A binder for this site on a short-chain dehydrogenase from Gammaproteobacteria has to cover a mostly helical surface of mixed chemistry. Aliphatic and aromatic side chains offer nonpolar area to bury, but they lie among polar and charged groups that need either partners or access to water. All structures and binding effects here were computed, not measured, and may be mistaken.

Target sequence: MNNPDPLTDRYRPLRTSYSDTPVLVIDTEADPHEILDAAHQRIRAASDLLETLYCLCFKQADASDIPNIVSALYLLTQDGHELLEVARQRLPKTTGDRCPCGSEPAREER

The starting minibinder, 67 residues long: SSKEKLREALAEFGRLLIEAVESGKYEKAQEEVQPDLQEIMENGKDIEKVIEILKRAIKKIKRVLAN

Every swap was made in the binder, on the best design so far, which I call the template.

## Round 1: both interface helices

The swaps were G14->T, I18->V, Y26->F and M41->L. G14's backbone had hydrogen-bonded to target S47, and I18 lay against target I43, R44 and S47. Y26 touched target I43, T77, H81 and L84 and hydrogen-bonded to the T77 backbone, while M41 covered target V70, S71 and Y74.

The modelled interface deteriorated badly, leaving no reliable pose. Crowding at position 14 or removal of the Y26 hydroxyl could have contributed, but the swaps could not be separated.

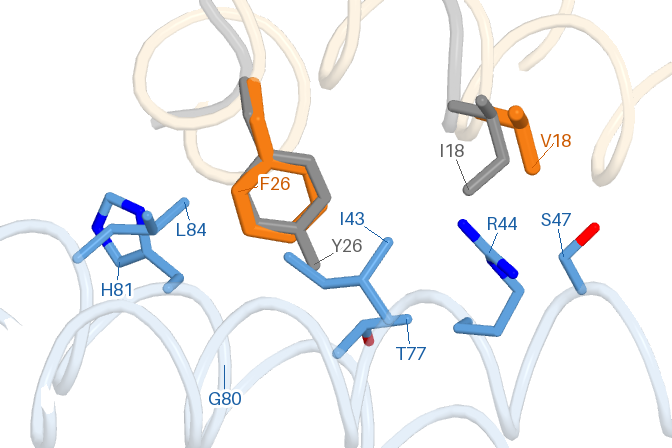
Y26->F and I18->V near target I43, R44, T77 and H81, with old side chains gray, new ones orange and target residues blue. These views use one predicted model apiece and draw its polar contacts as dashes; the text counts only contacts that most of the models share.

## Round 2: an isomer at 18

I18->L rearranged the side chain in helix 1 that rested on target I43, R44 and S47.

This alone was predicted to impair binding severely. Leucine kept I43 and S47 but lost R44. The two residues are equally large and similarly hydrophobic, so shape was probably what mattered: isoleucine branches closer to the backbone.

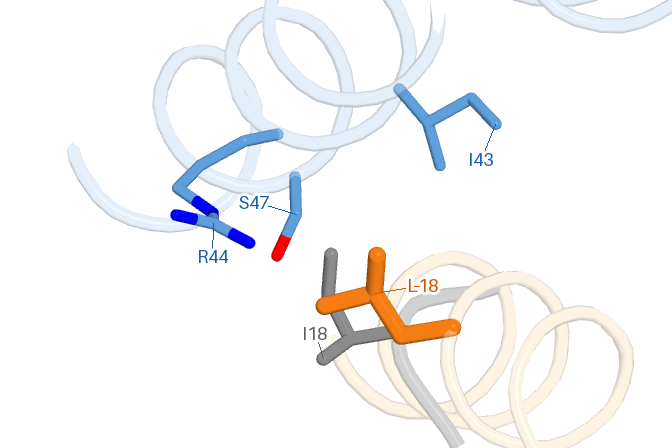
I18->L beside target I43, R44 and S47.

## Round 3: two leucines

L10->F and L37->P replaced leucines that had contacted target L50 and F58, and target V70 and L73, respectively.

The pair was expected to hurt greatly, and the binder could not be placed with confidence. Proline was the likelier culprit, since it lacks the backbone NH needed to continue helix 2.

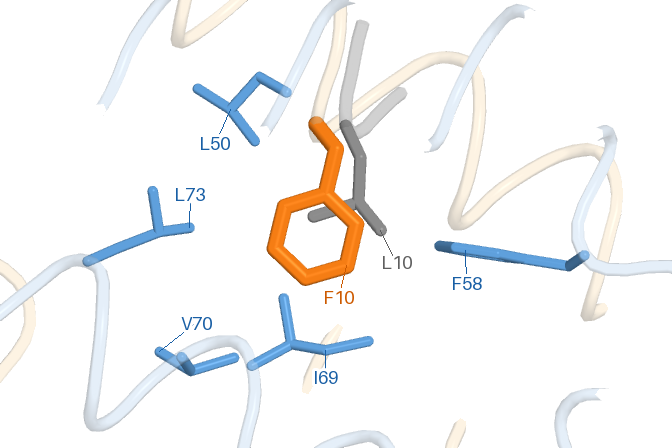
L10->F among target L50, F58, I69, V70 and L73.

## Round 4: a ring at 18

I18->Y put an aromatic side chain where isoleucine had met target I43, R44 and S47.

Predicted binding fell sharply, with no dependable pose. Together with the leucine result, this suggested a spot closely fitted to isoleucine.

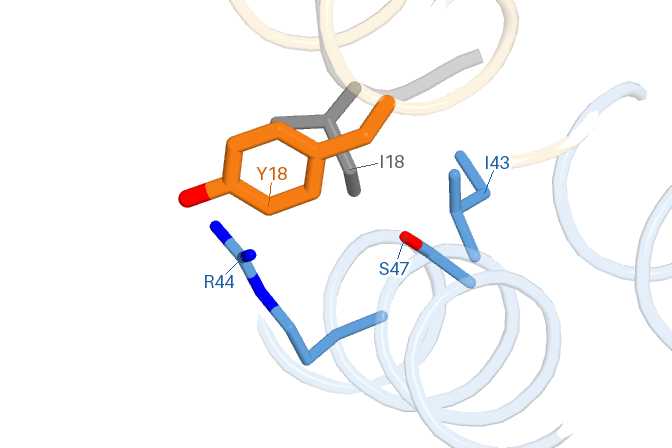
I18->Y laid onto the template's pose, by target I43, R44 and S47.

## Round 5: edges and center

This round combined K3->E, L17->F, E27->S and L37->G. K3 had hydrogen-bonded to the backbone of target A61, and L17 only grazed target I43, A46, L73 and T77. E27 touched target H81 and L84 and formed a salt bridge with R88; L37 sat on target V70 and L73.

The modelled interface deteriorated drastically and gave no trustworthy pose. Glycine may have loosened helix 2, though the other swaps could also have been responsible.

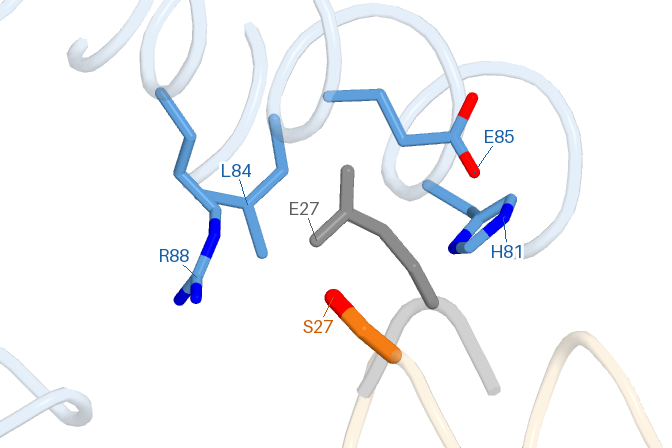
E27->S near target H81, L84, E85 and R88.

## Round 6: helix 2 and the loop

E27->Y replaced the glutamate beside target H81, L84 and R88. G44->I added a side chain in the binder's loop, which had just brushed target A63, I66 and P67.

These were expected to hurt heavily, and no convincing pose emerged. Loop glycines often adopt backbone angles that isoleucine cannot easily reach, which was one possible cause.

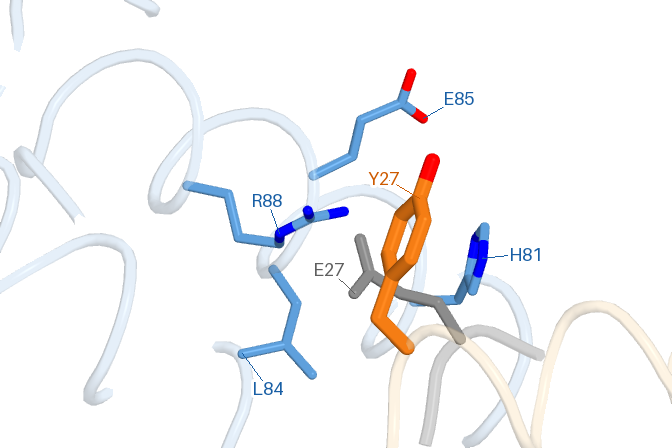
E27->Y facing target H81, L84, E85 and R88.

## Round 7: position 40

I40->A shortened a helix 2 side chain that had leaned on target V70.

The modelled interface improved, and this became the template. Alanine still touched V70, while binder L10 gained target I69 and binder E27 added packing against target R88. Removing bulk may have let the helices settle more comfortably.

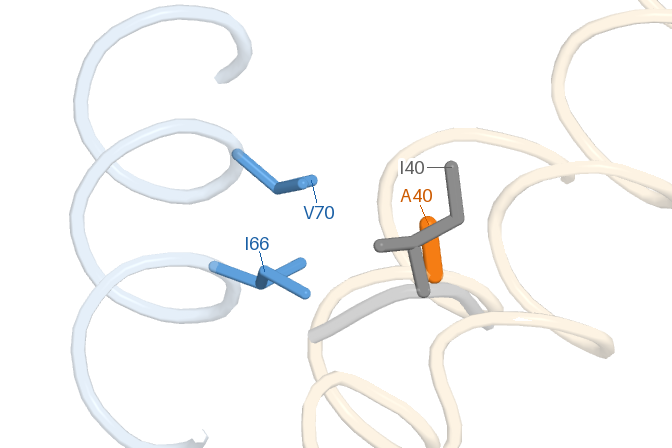
I40->A next to target I66 and V70.

## Round 8: positions 7 and 41

R7->W replaced an arginine that had touched target Y54, C57 and F58 and hydrogen-bonded to the Y54 backbone. M41->T shortened the residue covering target V70, S71 and Y74.

Binding was predicted to be much impaired. Tryptophan reached target L53, Y54, F58, A61 and I69, but binder L6 and L10 both lost F58, and L10 lost I69. Threonine hardly reached methionine's partners. The indole may have displaced its neighbors while threonine left a gap.

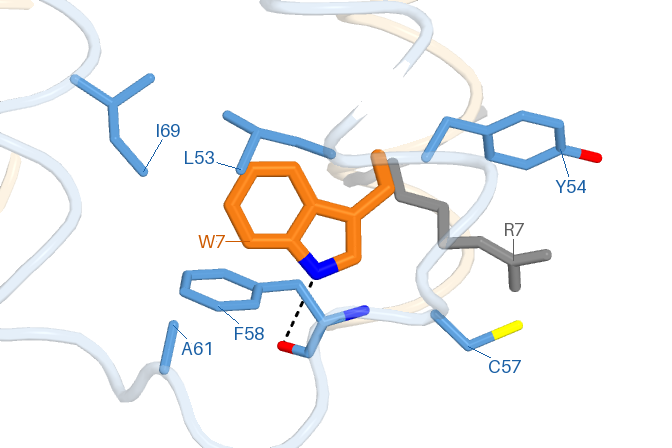
R7->W among target L53, Y54, F58, A61 and I69.

## Round 9: positions 7 and 10

R7->G removed the side chain lying along target Y54, C57 and F58. L10->F enlarged the one touching target L50, F58 and I69.

Together they were predicted to improve binding, and both entered the template. Phenylalanine kept leucine's partners and added target V70 and L73, plausibly filling that hydrophobic patch better. Glycine made little contact, but binder E8 now met target Y54. The result also supported suspecting proline in round 3.

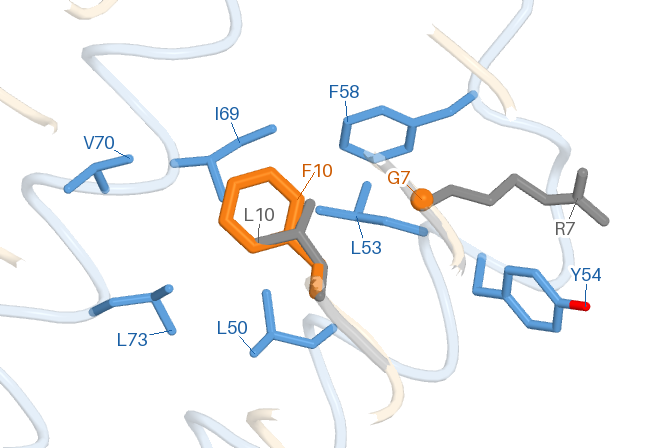
L10->F and R7->G by target L50, Y54, F58, I69, V70 and L73.

## Round 10: positions 10, 14, 26 and 27

The swaps were F10->Y, G14->A, Y26->P and E27->Q. F10 had occupied the patch around target L50 and I69, and G14 bonded to target S47. Y26 and E27 shared target H81 and L84, with E27 also pairing with R88.

The modelled interface deteriorated steeply, losing any credible pose. A hydroxyl in a nonpolar patch, a methyl near S47 and the loss of Y26's ring were all possible causes.

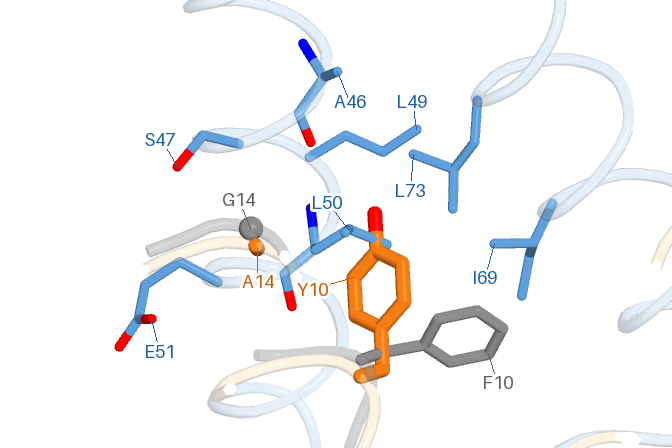
F10->Y and G14->A laid onto the template's pose, near target S47, L50, I69 and L73.

## Round 11: positions 14, 26, 27 and 41

Next came G14->T, Y26->W, E27->D and M41->I. The old residues had, in order, bonded to target S47, bonded to the target T77 backbone, paired with target R88, and covered target V70, S71 and Y74.

A large loss of binding was predicted, without a reliable pose. Threonine may have crowded S47, and tryptophan could not offer tyrosine's hydroxyl, but neither effect was isolated.

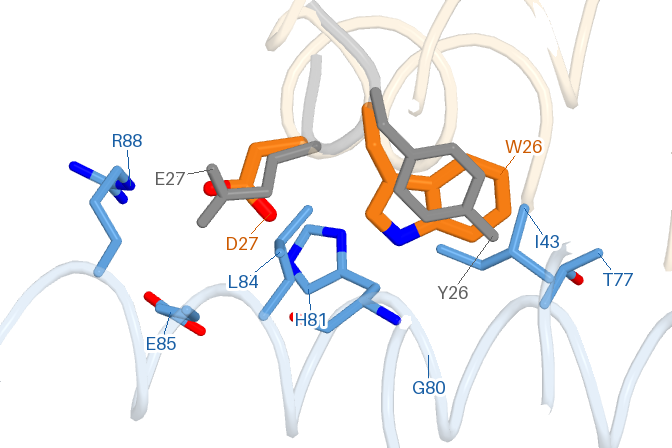
Y26->W and E27->D laid onto the template's pose, by target T77, H81, L84 and R88.

## Round 12: positions 10 and 44

F10->L restored leucine where the ring had touched target L50, F58, I69, V70 and L73. G44->A added a methyl to the binder loop skimming target A63, I66 and P67.

The combination was expected to hurt, so the template stayed. Leucine lost V70 and L73, although alanine packed against I66 and P67, and binder F13 and L37 picked up L73. This fitted a preference for phenylalanine, though the loop swap may have carried its own cost.

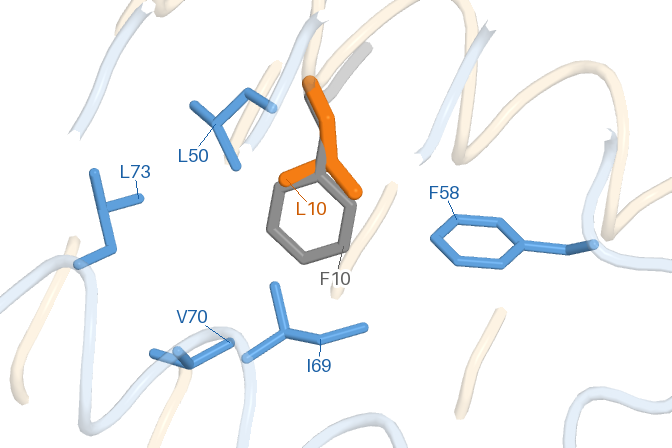
F10->L among target L50, F58, I69, V70 and L73.

## Round 13: mostly the N-terminal end

K3->R, L6->F and E8->R were combined with L37->V. K3 had contacted target K59 and A61, L6 target F58 and I66, E8 target Y54, and L37 target V70.

The modelled interface deteriorated severely, and placement became uncertain. A ring at 6 may have crowded F58, and valine is a poor helix former, but there were no dependable contacts to check.

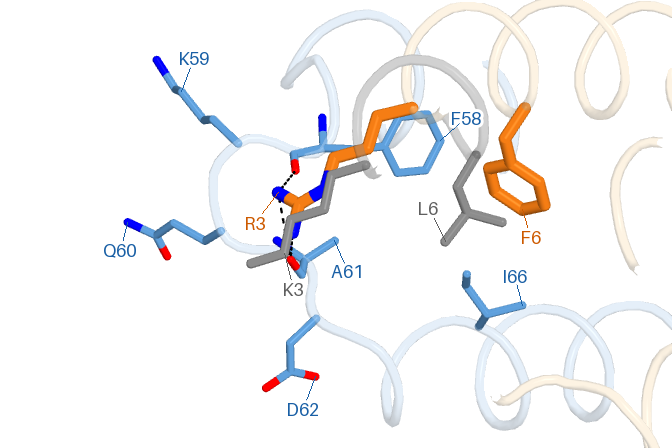
K3->R and L6->F near target F58, K59, A61 and I66.

## Round 14: polarity and charge

This round made F10->Y, R15->E, L17->H and Y26->K. F10 had sat in the patch around target L50, and R15 formed a salt bridge with target E51. L17 grazed target I43, A46 and T77, while Y26 contacted target I43, T77, H81 and L84.

The set was expected to hurt badly and produced no secure pose. Likely liabilities included placing glutamate opposite E51 and making nonpolar contacts more polar.

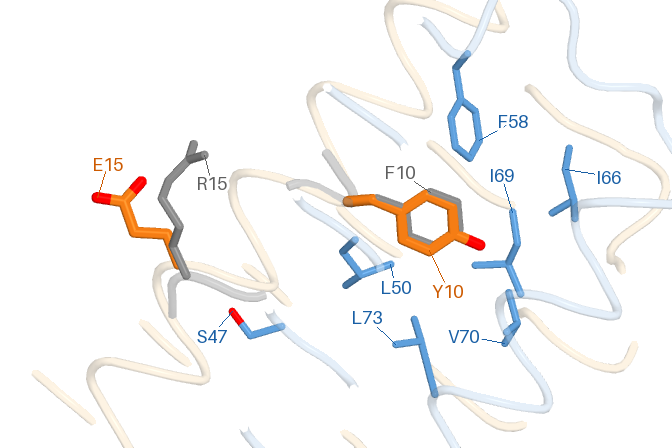
F10->Y and R15->E laid onto the template's pose, near target S47, L50, F58 and L73.

## Round 15: mostly the middle of helix 1

G14->Q, R15->Y, I18->V and L37->V changed residues that had respectively met target S47, target E51, target I43, R44 and S47, and target V70.

Predicted binding was far weaker, and the pose was unresolved. Every replacement for G14 had appeared in a much poorer design, hinting at limited room, though always alongside other swaps.

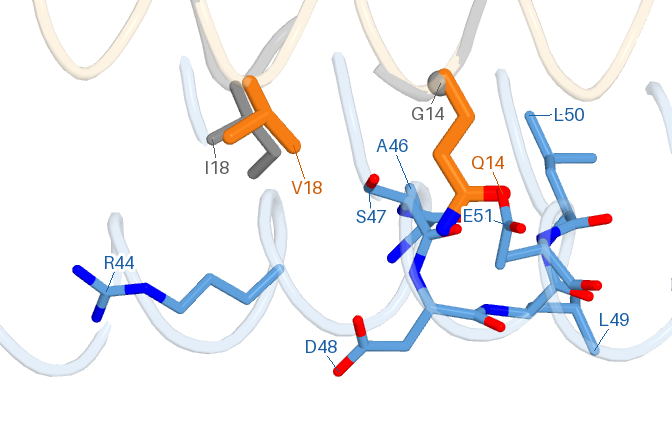
G14->Q and I18->V laid onto the template's pose, by target R44, S47, L50 and E51.

## Round 16: along helix 1

The swaps were G7->L, F10->I, L17->F and I18->V. G7 had only skirted target Y54 and F58, and L17 target I43, A46 and T77. F10 filled the patch around target L50, and I18 met target I43, R44 and S47.

The modelled interface deteriorated greatly, with no believable pose. All the new residues were hydrophobic, so the trouble was probably fit.

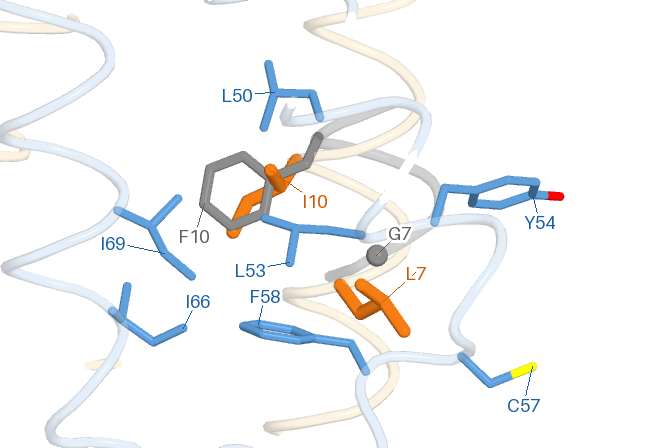
F10->I and G7->L among target L50, Y54, F58 and I69.

## Round 17: positions 11, 30, 41 and 45

This round combined A11->L, Q30->Y, M41->L and K45->E. A11 had touched target Y54, and Q30 lay on target T77, Q78 and H81, hydrogen-bonding to the latter two. M41 covered target V70, S71 and Y74, while K45 brushed target A63 and P67.

These were expected to help, and all were carried into the template. L11 added target E51, Y30 kept glutamine's packing and the Q78 bond, L41 retained methionine's partners, and E45 settled against P67. Larger side chains at 11 and 30 may have buried more surface, but no single swap could be credited.

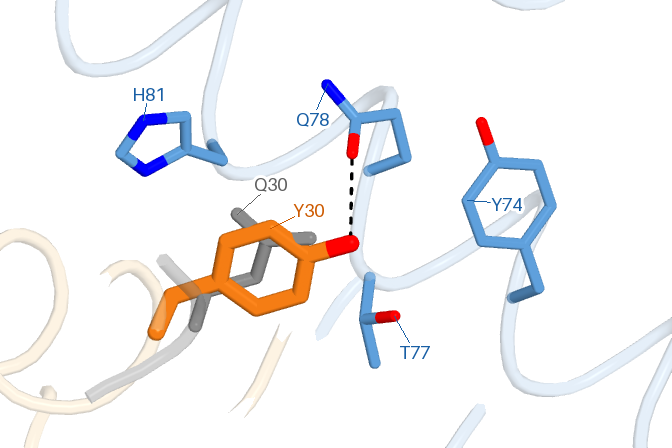
Q30->Y against target Y74, T77, Q78 and H81.

## Round 18: charges on helix 2

E27->R and E31->K reversed two charges beside target H81 and E85; E27 had also paired with target R88. F13->M and L37->A replaced residues touching target L73.

Predicted binding was essentially unchanged, and the template was kept. R27 reached target E85 and D97 but sat near the like-charged R88, while K31 still touched H81. M13 shifted to target L50, A37 made almost no contact, and binder R15 lost its salt bridge. Relieving repulsion with E85 may have offset the losses.

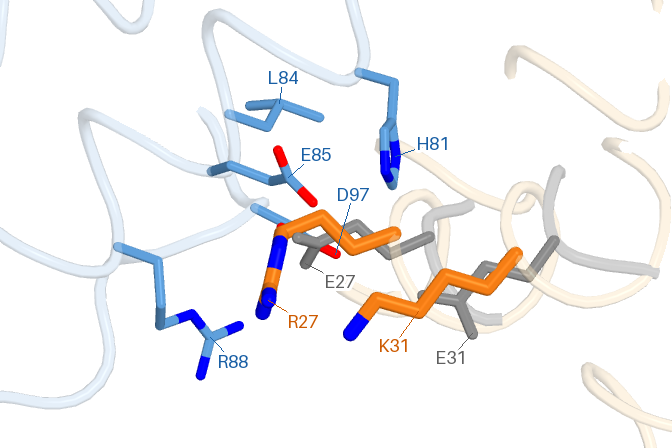
E27->R and E31->K near target H81, E85, R88 and D97.

## Round 19: positions 7 and 30

G7->L added a side chain where glycine had scarcely met target Y54 and F58. Y30->W replaced the tyrosine lying on target T77, Q78 and H81.

The pair was predicted to impair binding and was not kept. Leucine packed against target L53, Y54 and F58; tryptophan added target Y74 but lost the Q78 hydrogen bond. Binder F10 lost target V70, and binder R15 its salt bridge to target E51. The extra bulk may have shifted helix 1.

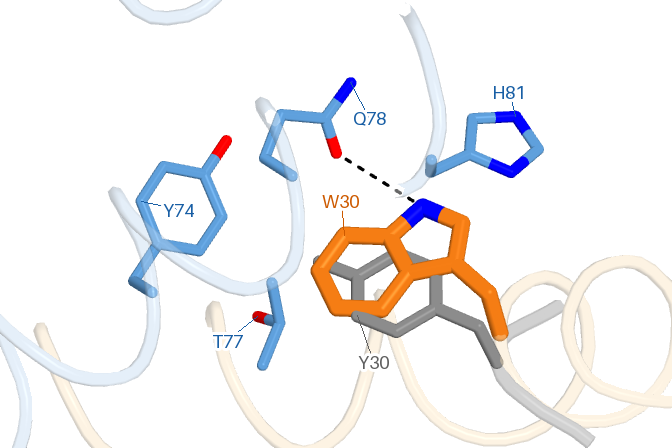
Y30->W beside target Y74, T77, Q78 and H81.

## What this target wants

The best design came from round 17. It carried R7->G, L10->F, A11->L, Q30->Y, I40->A, M41->L and K45->E, and was predicted to bind far better than the start, with a confidently modelled interface.

Final sequence: SSKEKLGEAFLEFGRLLIEAVESGKYEKAYEEVQPDLQEALENGEDIEKVIEILKRAIKKIKRVLAN

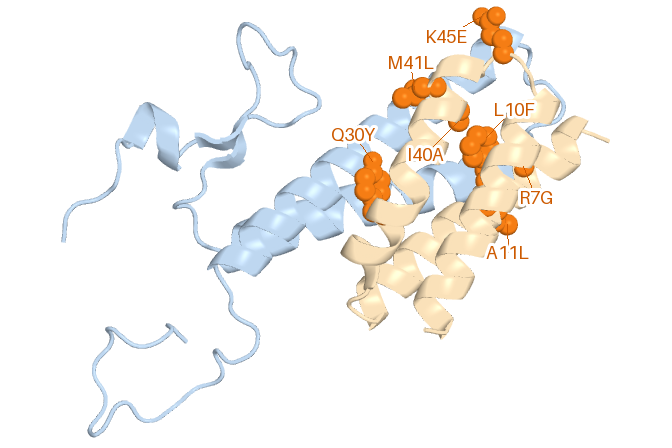
The final complex, target pale blue and binder pale orange, with side chains that differ from the start as orange spheres.

The predictions favored fit over sheer bulk. The clearest evidence came from single swaps: keep isoleucine at binder position 18, against target I43, R44 and S47, and use a small residue at 40, against target V70.

Grouped swaps gave more tentative support to phenylalanine at 10 for the patch around target L50, I69 and L73, paired with glycine at 7. They also favored keeping G14 against target S47 and Y26 bonded to the target T77 backbone. Leucine at 11 and 41 suited the surfaces around target Y54 and Y74, and Y30 provided both a ring and a hydrogen bond to target Q78. The salt bridges from binder R15 to target E51 and binder E27 to target R88 looked negotiable, since one variant lost both without a net predicted cost.

The predictions argued against leucine or tyrosine at 18 and, less firmly, against proline within helix 2, tyrosine at 10, any side chain at 14, and large hydrophobic residues at 7.